Changing a nanobody against a GIY-YIG domain-containing protein

The target, a GIY-YIG domain-containing protein from Paenibacillaceae: MDSIQFHELFDDFGLVPSYDKPAVKAYCKEQRGKRGVYAMFDQNFQCLYVGCSIDLKGRLDDHLYCNKLKGHQGEVLFVGVRYVEELDVIERKYIRELNPKLNTFRYNY

The starting nanobody, numbered sequentially along its chain: QVQLVESGGGLVQPGGSLRLSCAASGFTLDDYITGWFRQDPGKEREFVAALNRGNRTSAYADSVKGRFTISRDNAKNTLYLQMNNPKPEDTAVYYCARIEPFLSGGRQETFVYWGQGTQVTVSS

Co-folded model of the target and the binder:
């Protein structure tokens, strides 16, 4: 049975409770200038959302500071990021492996 | 060898306070996400609180937010849970944990070193 530790999937994995806006802002600032794939998890370590961006700081600010996660931002407790150039390929791989709860099917995106 | 030993449990009155301690050995608490979980008989353990690496951020379950505080003393390699204004619903065995999530067979799982647990009973 294959098992994959989160430290093998992510370059950084940490506690980023969405309701603690100073902590969110500090975390997002650490992502300045970085591109990659990210995943968000609830208190039960279930994956809520996977995405990718050439601007991780801006994207995570939108989700967690500006509360743009389909009304579920309050459930986010942990965030993992993987710094990669190949955004689409790695994002699709992580969606398949993590089976995020909130990602909607998008047949042409 | 990784060990976590909880202490400080006991009987507490509603509205009182109690501090739980977790002495860690075999690893440095500050290097890991660590936290507290609790369990009623016959139920799964539930999340109570966690503290990030480097003591930068803490998080709490909704049911204890504003009442419980997690903290760490790096010199003693000890994790604490300060329980203020406990309620009968907080009665449970409390476990200290080192949180190491993993993915197995497409499921997100948590591998956690647990201590033996410490009983907290809130009277009434």
């Amino acid at each position: 049975m294959d098992s994959i530790q989160f430290h093998e999937l992510f370059d950084d994995f940490g506690l980023v409770p969405s309701y603690d806006k100073p902590a969110v802002k500090a975390y997002c600032k650490e992502q300045r200038g970085k591109r990659g794939v990210y995943a968000m998890f609830d208190q039960n370590f279930q994956c809520l959302y996977v995405g990718c961006s050439i601007d991780l700081k801006g994207r995570l600010d939108d989700h967690l500071y500006c509360n743009k996660l389909k009304g579920h931002q309050g459930e986010v407790l942990f965030v993992g990021v993987r710094y990669v150039e190949e955004l689409d390929v790695i994002e699709r791989k992580y969606i398949r492996e993590l089976n995020p709860k909130l990602n909607t099917f998008r047949y042409n995106y | 060898q990784v060990q976590l030993v909880e202490s400080g449990g006991g009987l507490v009155q509603p509205g009182g306070s109690l501090r739980l301690s977790c002495a860690a050995s075999g690893f440095t608490l500050d290097d890991y996400i660590t936290g507290w979980f609790r369990q009623d008989p016959g139920k799964e353990r539930e999340f109570v609180a966690a503290l990030n690496r480097g003591n930068r951020t803490s998080a709490y379950a909704d049911s204890v937010k504003g009442r419980f505080t997690i903290s760490r003393d790096n010199a003693k390699n000890t994790l604490y849970l300060q329980m203020n204004n406990p309620k009968p619903e907080d009665t449970a065995v409390y476990y200290c944990a080192r949180i190491e999530p993993f993915l197995s067979g497409g499921r997100q799982e948590t591998f956690v070193y647990w201590g033996q647990g410490t009983q907290v009973t809130v009277s009434s």

All structures and binding outcomes here are computer predictions, not measurements.

1. The first trial changes the binder's A to Y at position 59 and S to K at position 104. A59, in CDR2, rests against target L15 and P17, while S104, in CDR3, only grazes target D2. The pair is predicted to weaken binding greatly, and the starting design remains the parent. No reliable bound structure emerges. Tyrosine may be too bulky for the space alanine fills, but the lysine could also contribute.

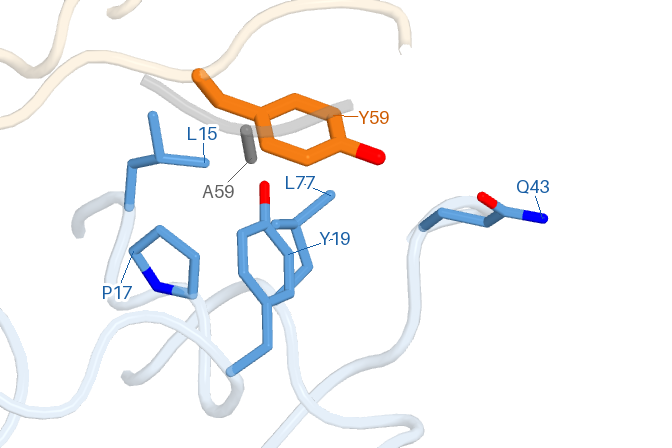
A to Y at position 59 near target L15, P17 and Y19, with the old side chain gray, the new one orange and target residues blue. These views use one predicted model apiece and draw its polar contacts as dashes; the text goes by what most predictions agree on, which may be fewer bonds.

2. Q becomes T at position 108 in CDR3. The glutamine lies against target F6 and F45 and hydrogen-bonds to the backbone of target L98. Predicted affinity rises, and this design becomes the parent. T108 keeps the aromatic contacts and gives up the hydrogen bond, which is evidently dispensable. A short, branched side chain probably settles against these rings with less loss of freedom than a long, polar one.

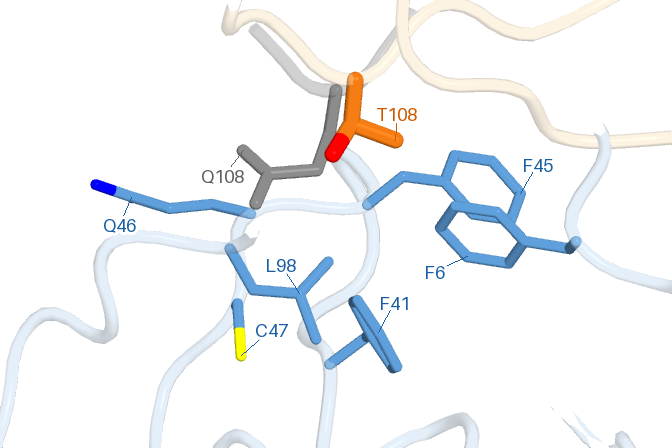
Q to T at position 108, with target F6, F45 and L98.

3. This trial makes two changes in CDR2, L to P at position 51 and T to I at position 57. L51 brushes target L15, and T57 contacts target L15 and P17. The result is a large predicted loss, so the parent stays. I57 now meets target A26 instead. Binder R56 gains a salt bridge to target E30, but binder R53 loses its hydrogen bond to the target's F13 backbone, and contacts with target Q43 and L77 are lost. Proline may distort the strand leading into the loop, though neither change is tested alone.

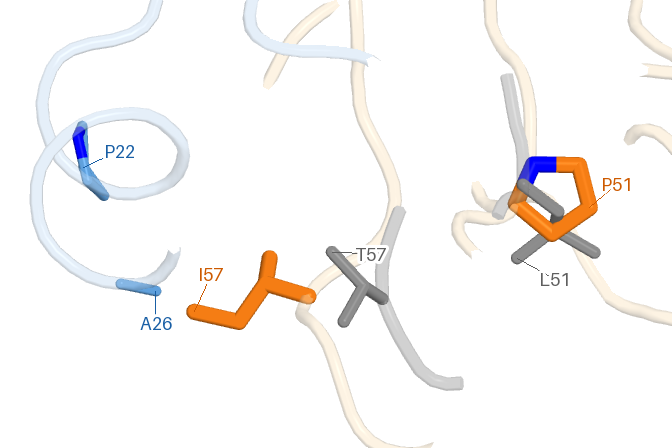
L to P at position 51 and T to I at position 57 near target P22 and A26, with the old binder laid onto the new pose.

4. Next come R to H at position 53 and A to P at position 59. R53 forms a salt bridge with target D12 and a hydrogen bond to the target's F13 backbone, while A59 nestles against target L15, P17 and L77. Predicted affinity falls sharply, and both changes are dropped. The complex cannot be modelled with confidence. Histidine is shorter than arginine and mostly uncharged, and proline restricts the backbone, so either could be responsible.

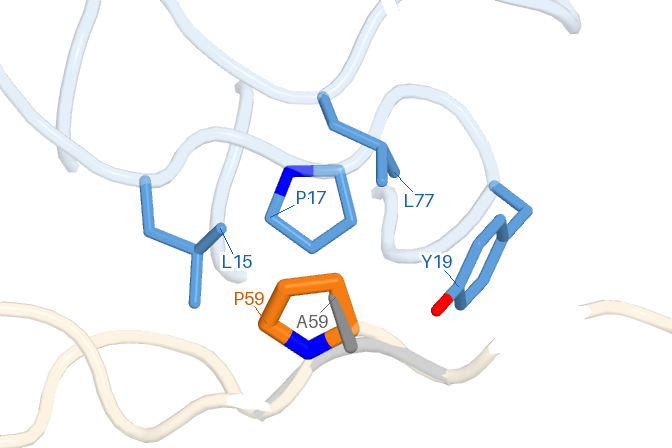
A to P at position 59 beside target L15, P17, Y19 and L77, with the variant laid onto the parent's pose.

5. I changes to Y at position 33 in CDR1, where the isoleucine fits against target F13, G14 and F78. This is predicted to weaken binding greatly, and the parent is kept. There is no dependable pose to inspect, but here a single change accounts for the outcome. The patch likely suits a compact nonpolar side chain and cannot accommodate a larger ring with a polar tip.

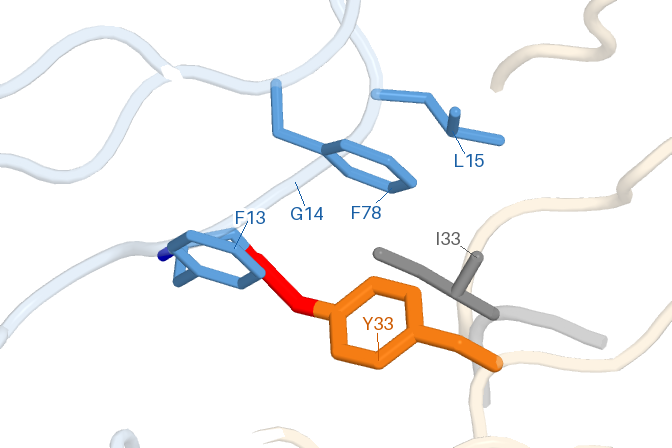
I to Y at position 33, with target F13, G14, L15 and F78.

6. This trial combines I to K at position 33 with L to W at position 103. I33 covers target F13, G14 and F78. L103, in CDR3, makes a backbone-to-backbone hydrogen bond with target I4 and touches target F6, L9 and L98. A large predicted loss follows, with no credible pose, and the parent stands. Lysine would bring a charge into a nonpolar patch, and tryptophan may crowd the leucine's site. Their effects cannot be separated.

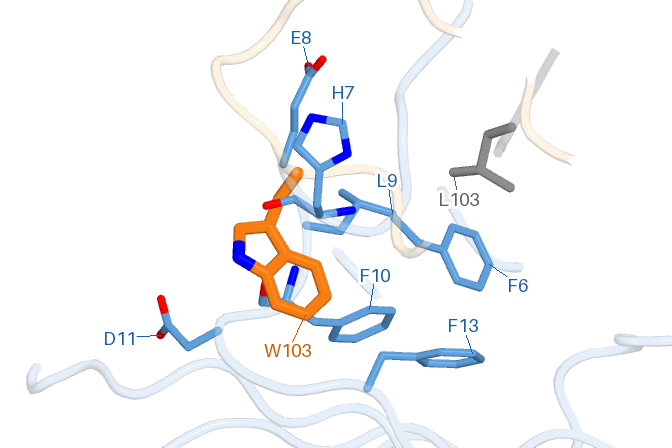
L to W at position 103 near target F6, L9 and F13, with the variant laid onto the parent's pose.

7. P becomes M at position 101 in CDR3. The proline sits among target F6, F13 and F45, and its backbone hydrogen-bonds to that of F6. Predicted affinity falls, so proline stays. M101 preserves these interactions and even reaches target F41, so the contacts alone do not explain the loss. Proline's rigid ring may hold the loop in a shape suited to binding, an advantage that flexible methionine would lack.

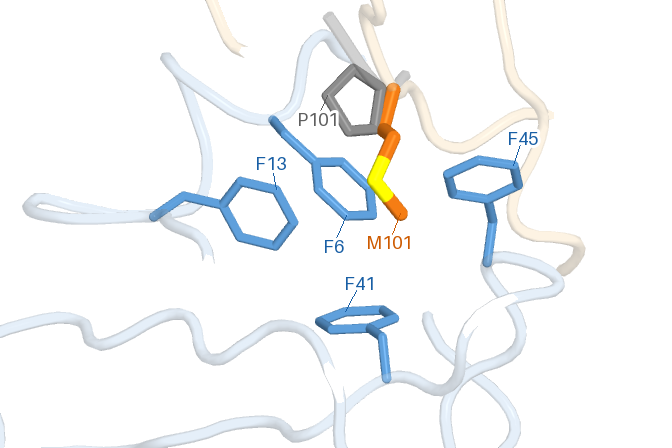
P to M at position 101, with target F6, F13, F41 and F45.

8. The changes are R to K at position 53 and E to D at position 100. R53 pairs with target D12 and bonds to the target's F13 backbone, whereas E100, in CDR3, has no lasting target contact. Together they give a predicted gain, and both join T108 in the new parent. K53 retains arginine's interactions, D100 lightly touches target Q5 and H7, and binder I33 now also contacts target L15. Slightly shorter side chains with the same charges may let the loops fit more snugly, but neither change can be credited alone.

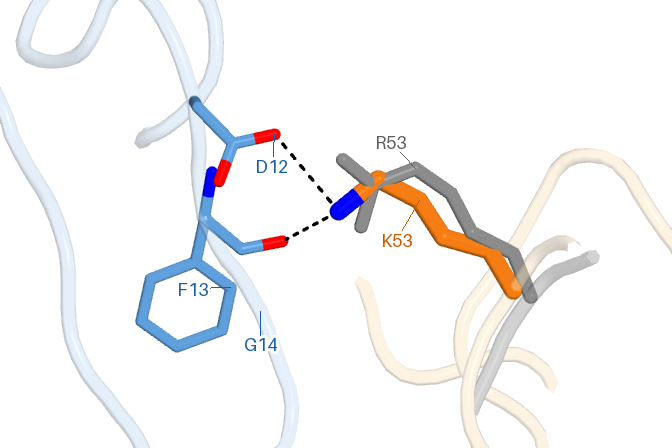
R to K at position 53, with target D12, F13 and G14.

9. In CDR3, F changes to R at position 102 and S to N at position 104. F102 leans on target Q5, and S104 skims target D2 and S3. Predicted affinity is about the same, and the parent is retained. R102 still contacts Q5 and adds a hydrogen bond to S3, against which N104 also rests. These target residues are polar and probably exposed, so new bonds to them may do little more than replace bonds to water.

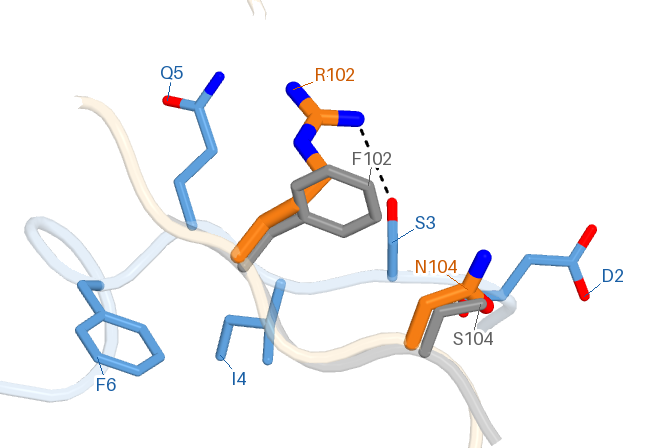
F to R at position 102 and S to N at position 104, with target D2 through F6.

10. Here L becomes A at position 51 and G becomes V at position 106. Both old residues make only glancing contacts, L51 with target L15 and G106, in CDR3, with target E97. The pair is predicted to weaken binding greatly and is discarded. The pose shifts: binder I99 gains contact with target F78, but CDR3 loses its backbone hydrogen bonds to target I4 and F6 and its contact with Q5. Glycine may permit a turn that valine cannot adopt, although the alanine may share the blame.

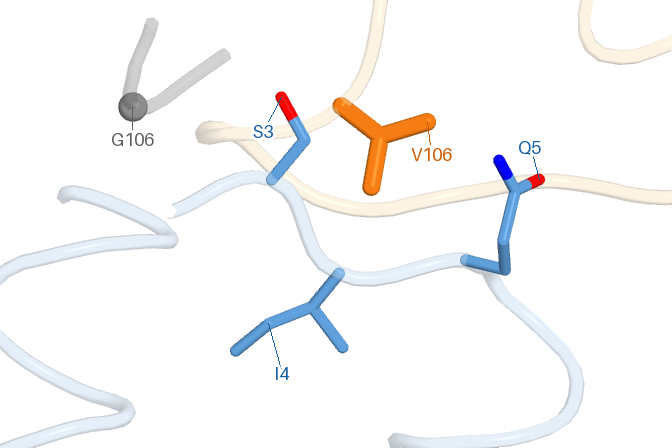
G to V at position 106 near target S3, I4 and Q5, with the old binder laid onto the new pose.

11. This trial pairs R to G at position 56 with F to R at position 102. R56, in CDR2, has no consistent target contact, and F102 lies against target Q5. Predicted binding is essentially unchanged, so the parent stays. G56 also stays clear of the target, and R102 maintains the Q5 contact. Binder L103 trades target F6 for I4, and binder S104 settles against target S3. Removing a side chain that contributes no lasting contact appears to cost little.

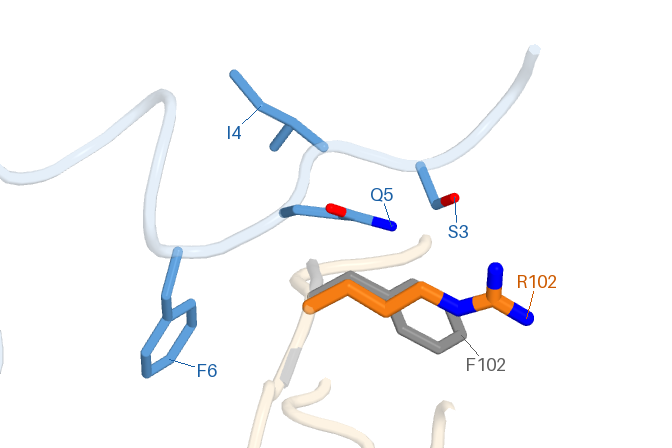
F to R at position 102, with target S3, I4, Q5 and F6.

12. L changes to T at position 51, where the leucine has only a faint contact with target L15. The outcome is a predicted loss, and leucine is kept. T51 touches L15 just as faintly, so the contacts offer no explanation. The effect may be indirect, through the way this residue supports CDR2 within the nanobody.

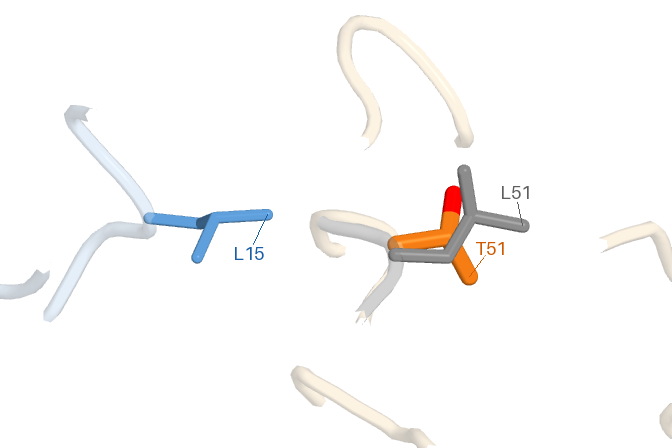
L to T at position 51, with target L15.

13. Two CDR3 changes follow, P to V at position 101 and T to S at position 110. P101 contacts target F6, F13 and F45 and bonds to the F6 backbone, while T110 rests on F45. Predicted affinity falls steeply, and the parent stands. In a shifted pose, V101 lacks the backbone bond, and positions 101, 108 and 110 all leave F45. New contacts, including binder V112 with F45, do not compensate. Losing proline's rigidity would fit trial 7, but losing threonine's methyl group may matter too.

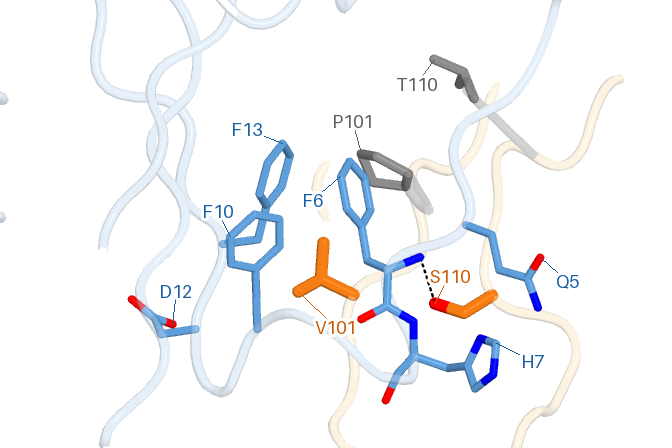
P to V at position 101 and T to S at position 110 near target Q5, F6 and F13, with the old binder laid onto the new pose.

14. L becomes S at position 51 and F becomes N at position 102. L51 grazes target L15, and F102 contacts target Q5. There is no clear predicted gain or loss, and neither change is adopted. S51 still grazes L15, while N102 meets target E8 and hydrogen-bonds to the backbone of target L9 and F10. Binder L103 leaves target F6 and L9, and binder I99 reaches target F78. These exchanges may offset a cost at position 51, or serine may simply be tolerated where threonine is not.

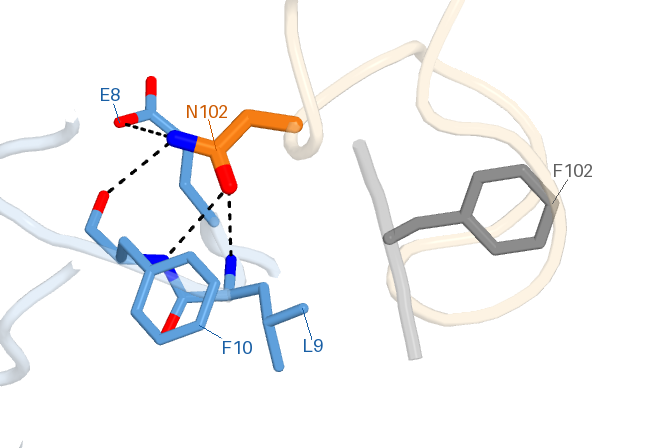
F to N at position 102 beside target E8, L9 and F10, with the old binder laid onto the new pose.

15. F to R at position 102 is now tried alone, replacing the ring that lies against target Q5. Predicted affinity holds level, and the parent keeps its phenylalanine. R102 contacts Q5 and hydrogen-bonds to target S3, while binder L103 again swaps target F6 for I4. This polar edge seems not to need an aromatic partner. The result also suggests that the accompanying changes in trials 9 and 11 have little effect.

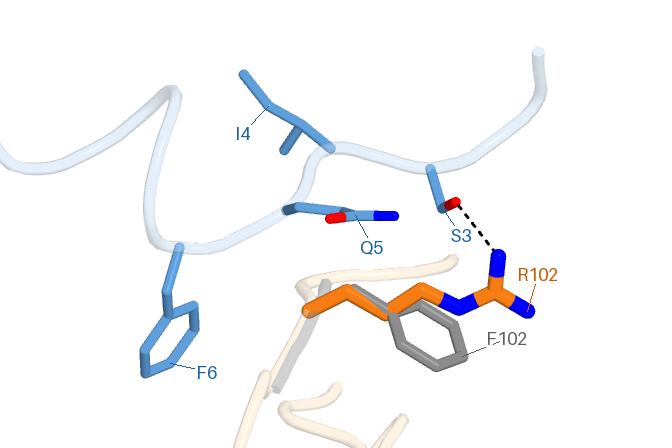
F to R at position 102, with target residues S3 through F6.

16. The changes are N to R at position 52 and S to R at position 104. N52, in CDR2, touches target L15 and hydrogen-bonds to its backbone, while S104 lies just within reach of target D2 and S3. This brings a large predicted loss, and the parent is retained. R52 still touches L15 and gains a salt bridge to target E30, but loses the backbone bond. Binder K53 also loses its bond to the target's F13 backbone. These lost bonds are a plausible cause, although R104, now against S3, cannot be ruled out.

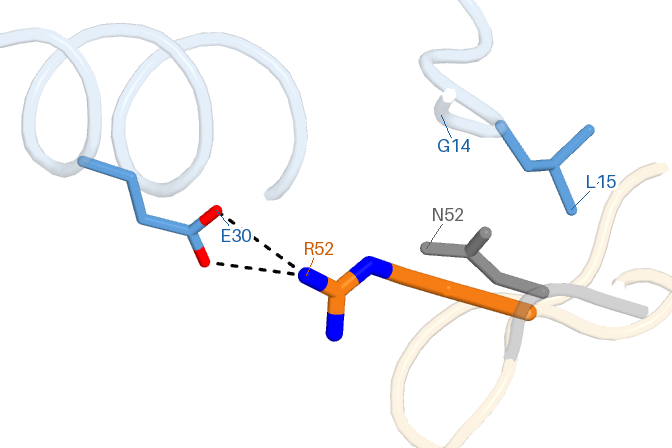
N to R at position 52, with target G14, L15 and E30.

17. F changes to L at position 102 and L to I at position 103. F102 contacts target Q5, while L103 bonds to the target's I4 backbone and lies among target F6, L9, E97 and L98. Predicted binding stays much as it was, and so does the parent. L102 keeps the Q5 contact. I103 preserves the backbone bond and the contacts with F6 and L98, though not those with L9 and E97. A nonpolar side chain of leucine's size appears sufficient here.

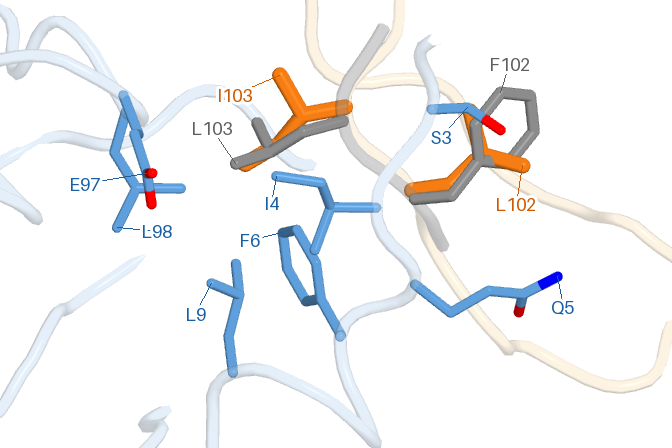
F to L at position 102 and L to I at position 103, with target I4, Q5, F6, L9 and L98.

18. L becomes F at position 29, a CDR1 residue with no persistent target contact. Predicted affinity is about unchanged, and the change is not carried forward. F29 does not engage the target either, so this exchange of nonpolar residues probably leaves the binding surface undisturbed.

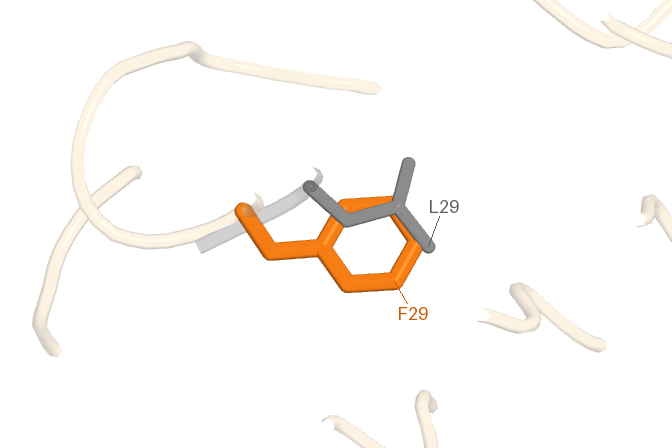
L to F at position 29, with no target residue close enough to be drawn.

The best design is the parent from trial 8, carrying R to K at position 53, E to D at position 100 and Q to T at position 108. It shows a large predicted gain over the start, with moderate confidence in the modelled interface.

Its sequence is: QVQLVESGGGLVQPGGSLRLSCAASGFTLDDYITGWFRQDPGKEREFVAALNKGNRTSAYADSVKGRFTISRDNAKNTLYLQMNNPKPEDTAVYYCARIDPFLSGGRTETFVYWGQGTQVTVSS

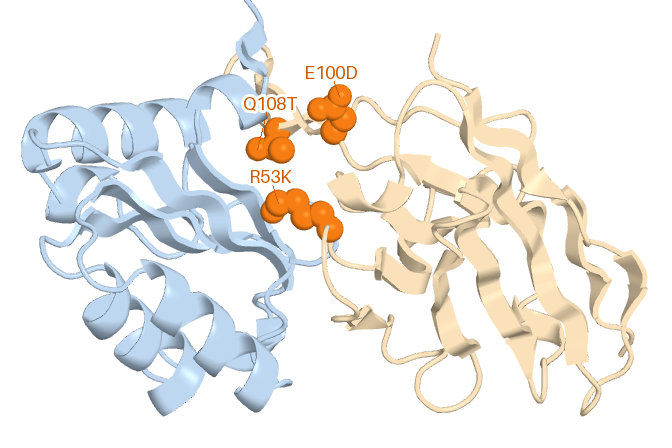
The final complex, with the target pale blue, the binder pale orange and the side chains that differ from the start as orange spheres.

Against this target, the predictions favor compact side chains on its nonpolar patches and intact hydrogen bonds to its backbone. Binder P101, T108 and T110 cover the aromatic patch around target F6 and F45, with proline preferred to methionine at 101 and threonine to glutamine at 108. Position 103 suits leucine or isoleucine near target L98, and the backbones of 101 and 103 bond to target F6 and I4. Binder I33 covers target F13 and F78, and the small A59 meets target L15, P17 and L77. N52 bonds to the target's L15 backbone, while a long, positive side chain at 53 reaches target D12 and the F13 backbone. Position 102 accepts varied chemistry.

The predictions argue against tyrosine at 33, threonine at 51 and replacing P101. With less certainty, because these changes come in pairs, they also disfavor bulk at 59 or 103, charge at 33, proline in CDR2 and replacing N52 or G106. They give no support to gaining a salt bridge with target E30 at the expense of hydrogen bonds to the target's backbone.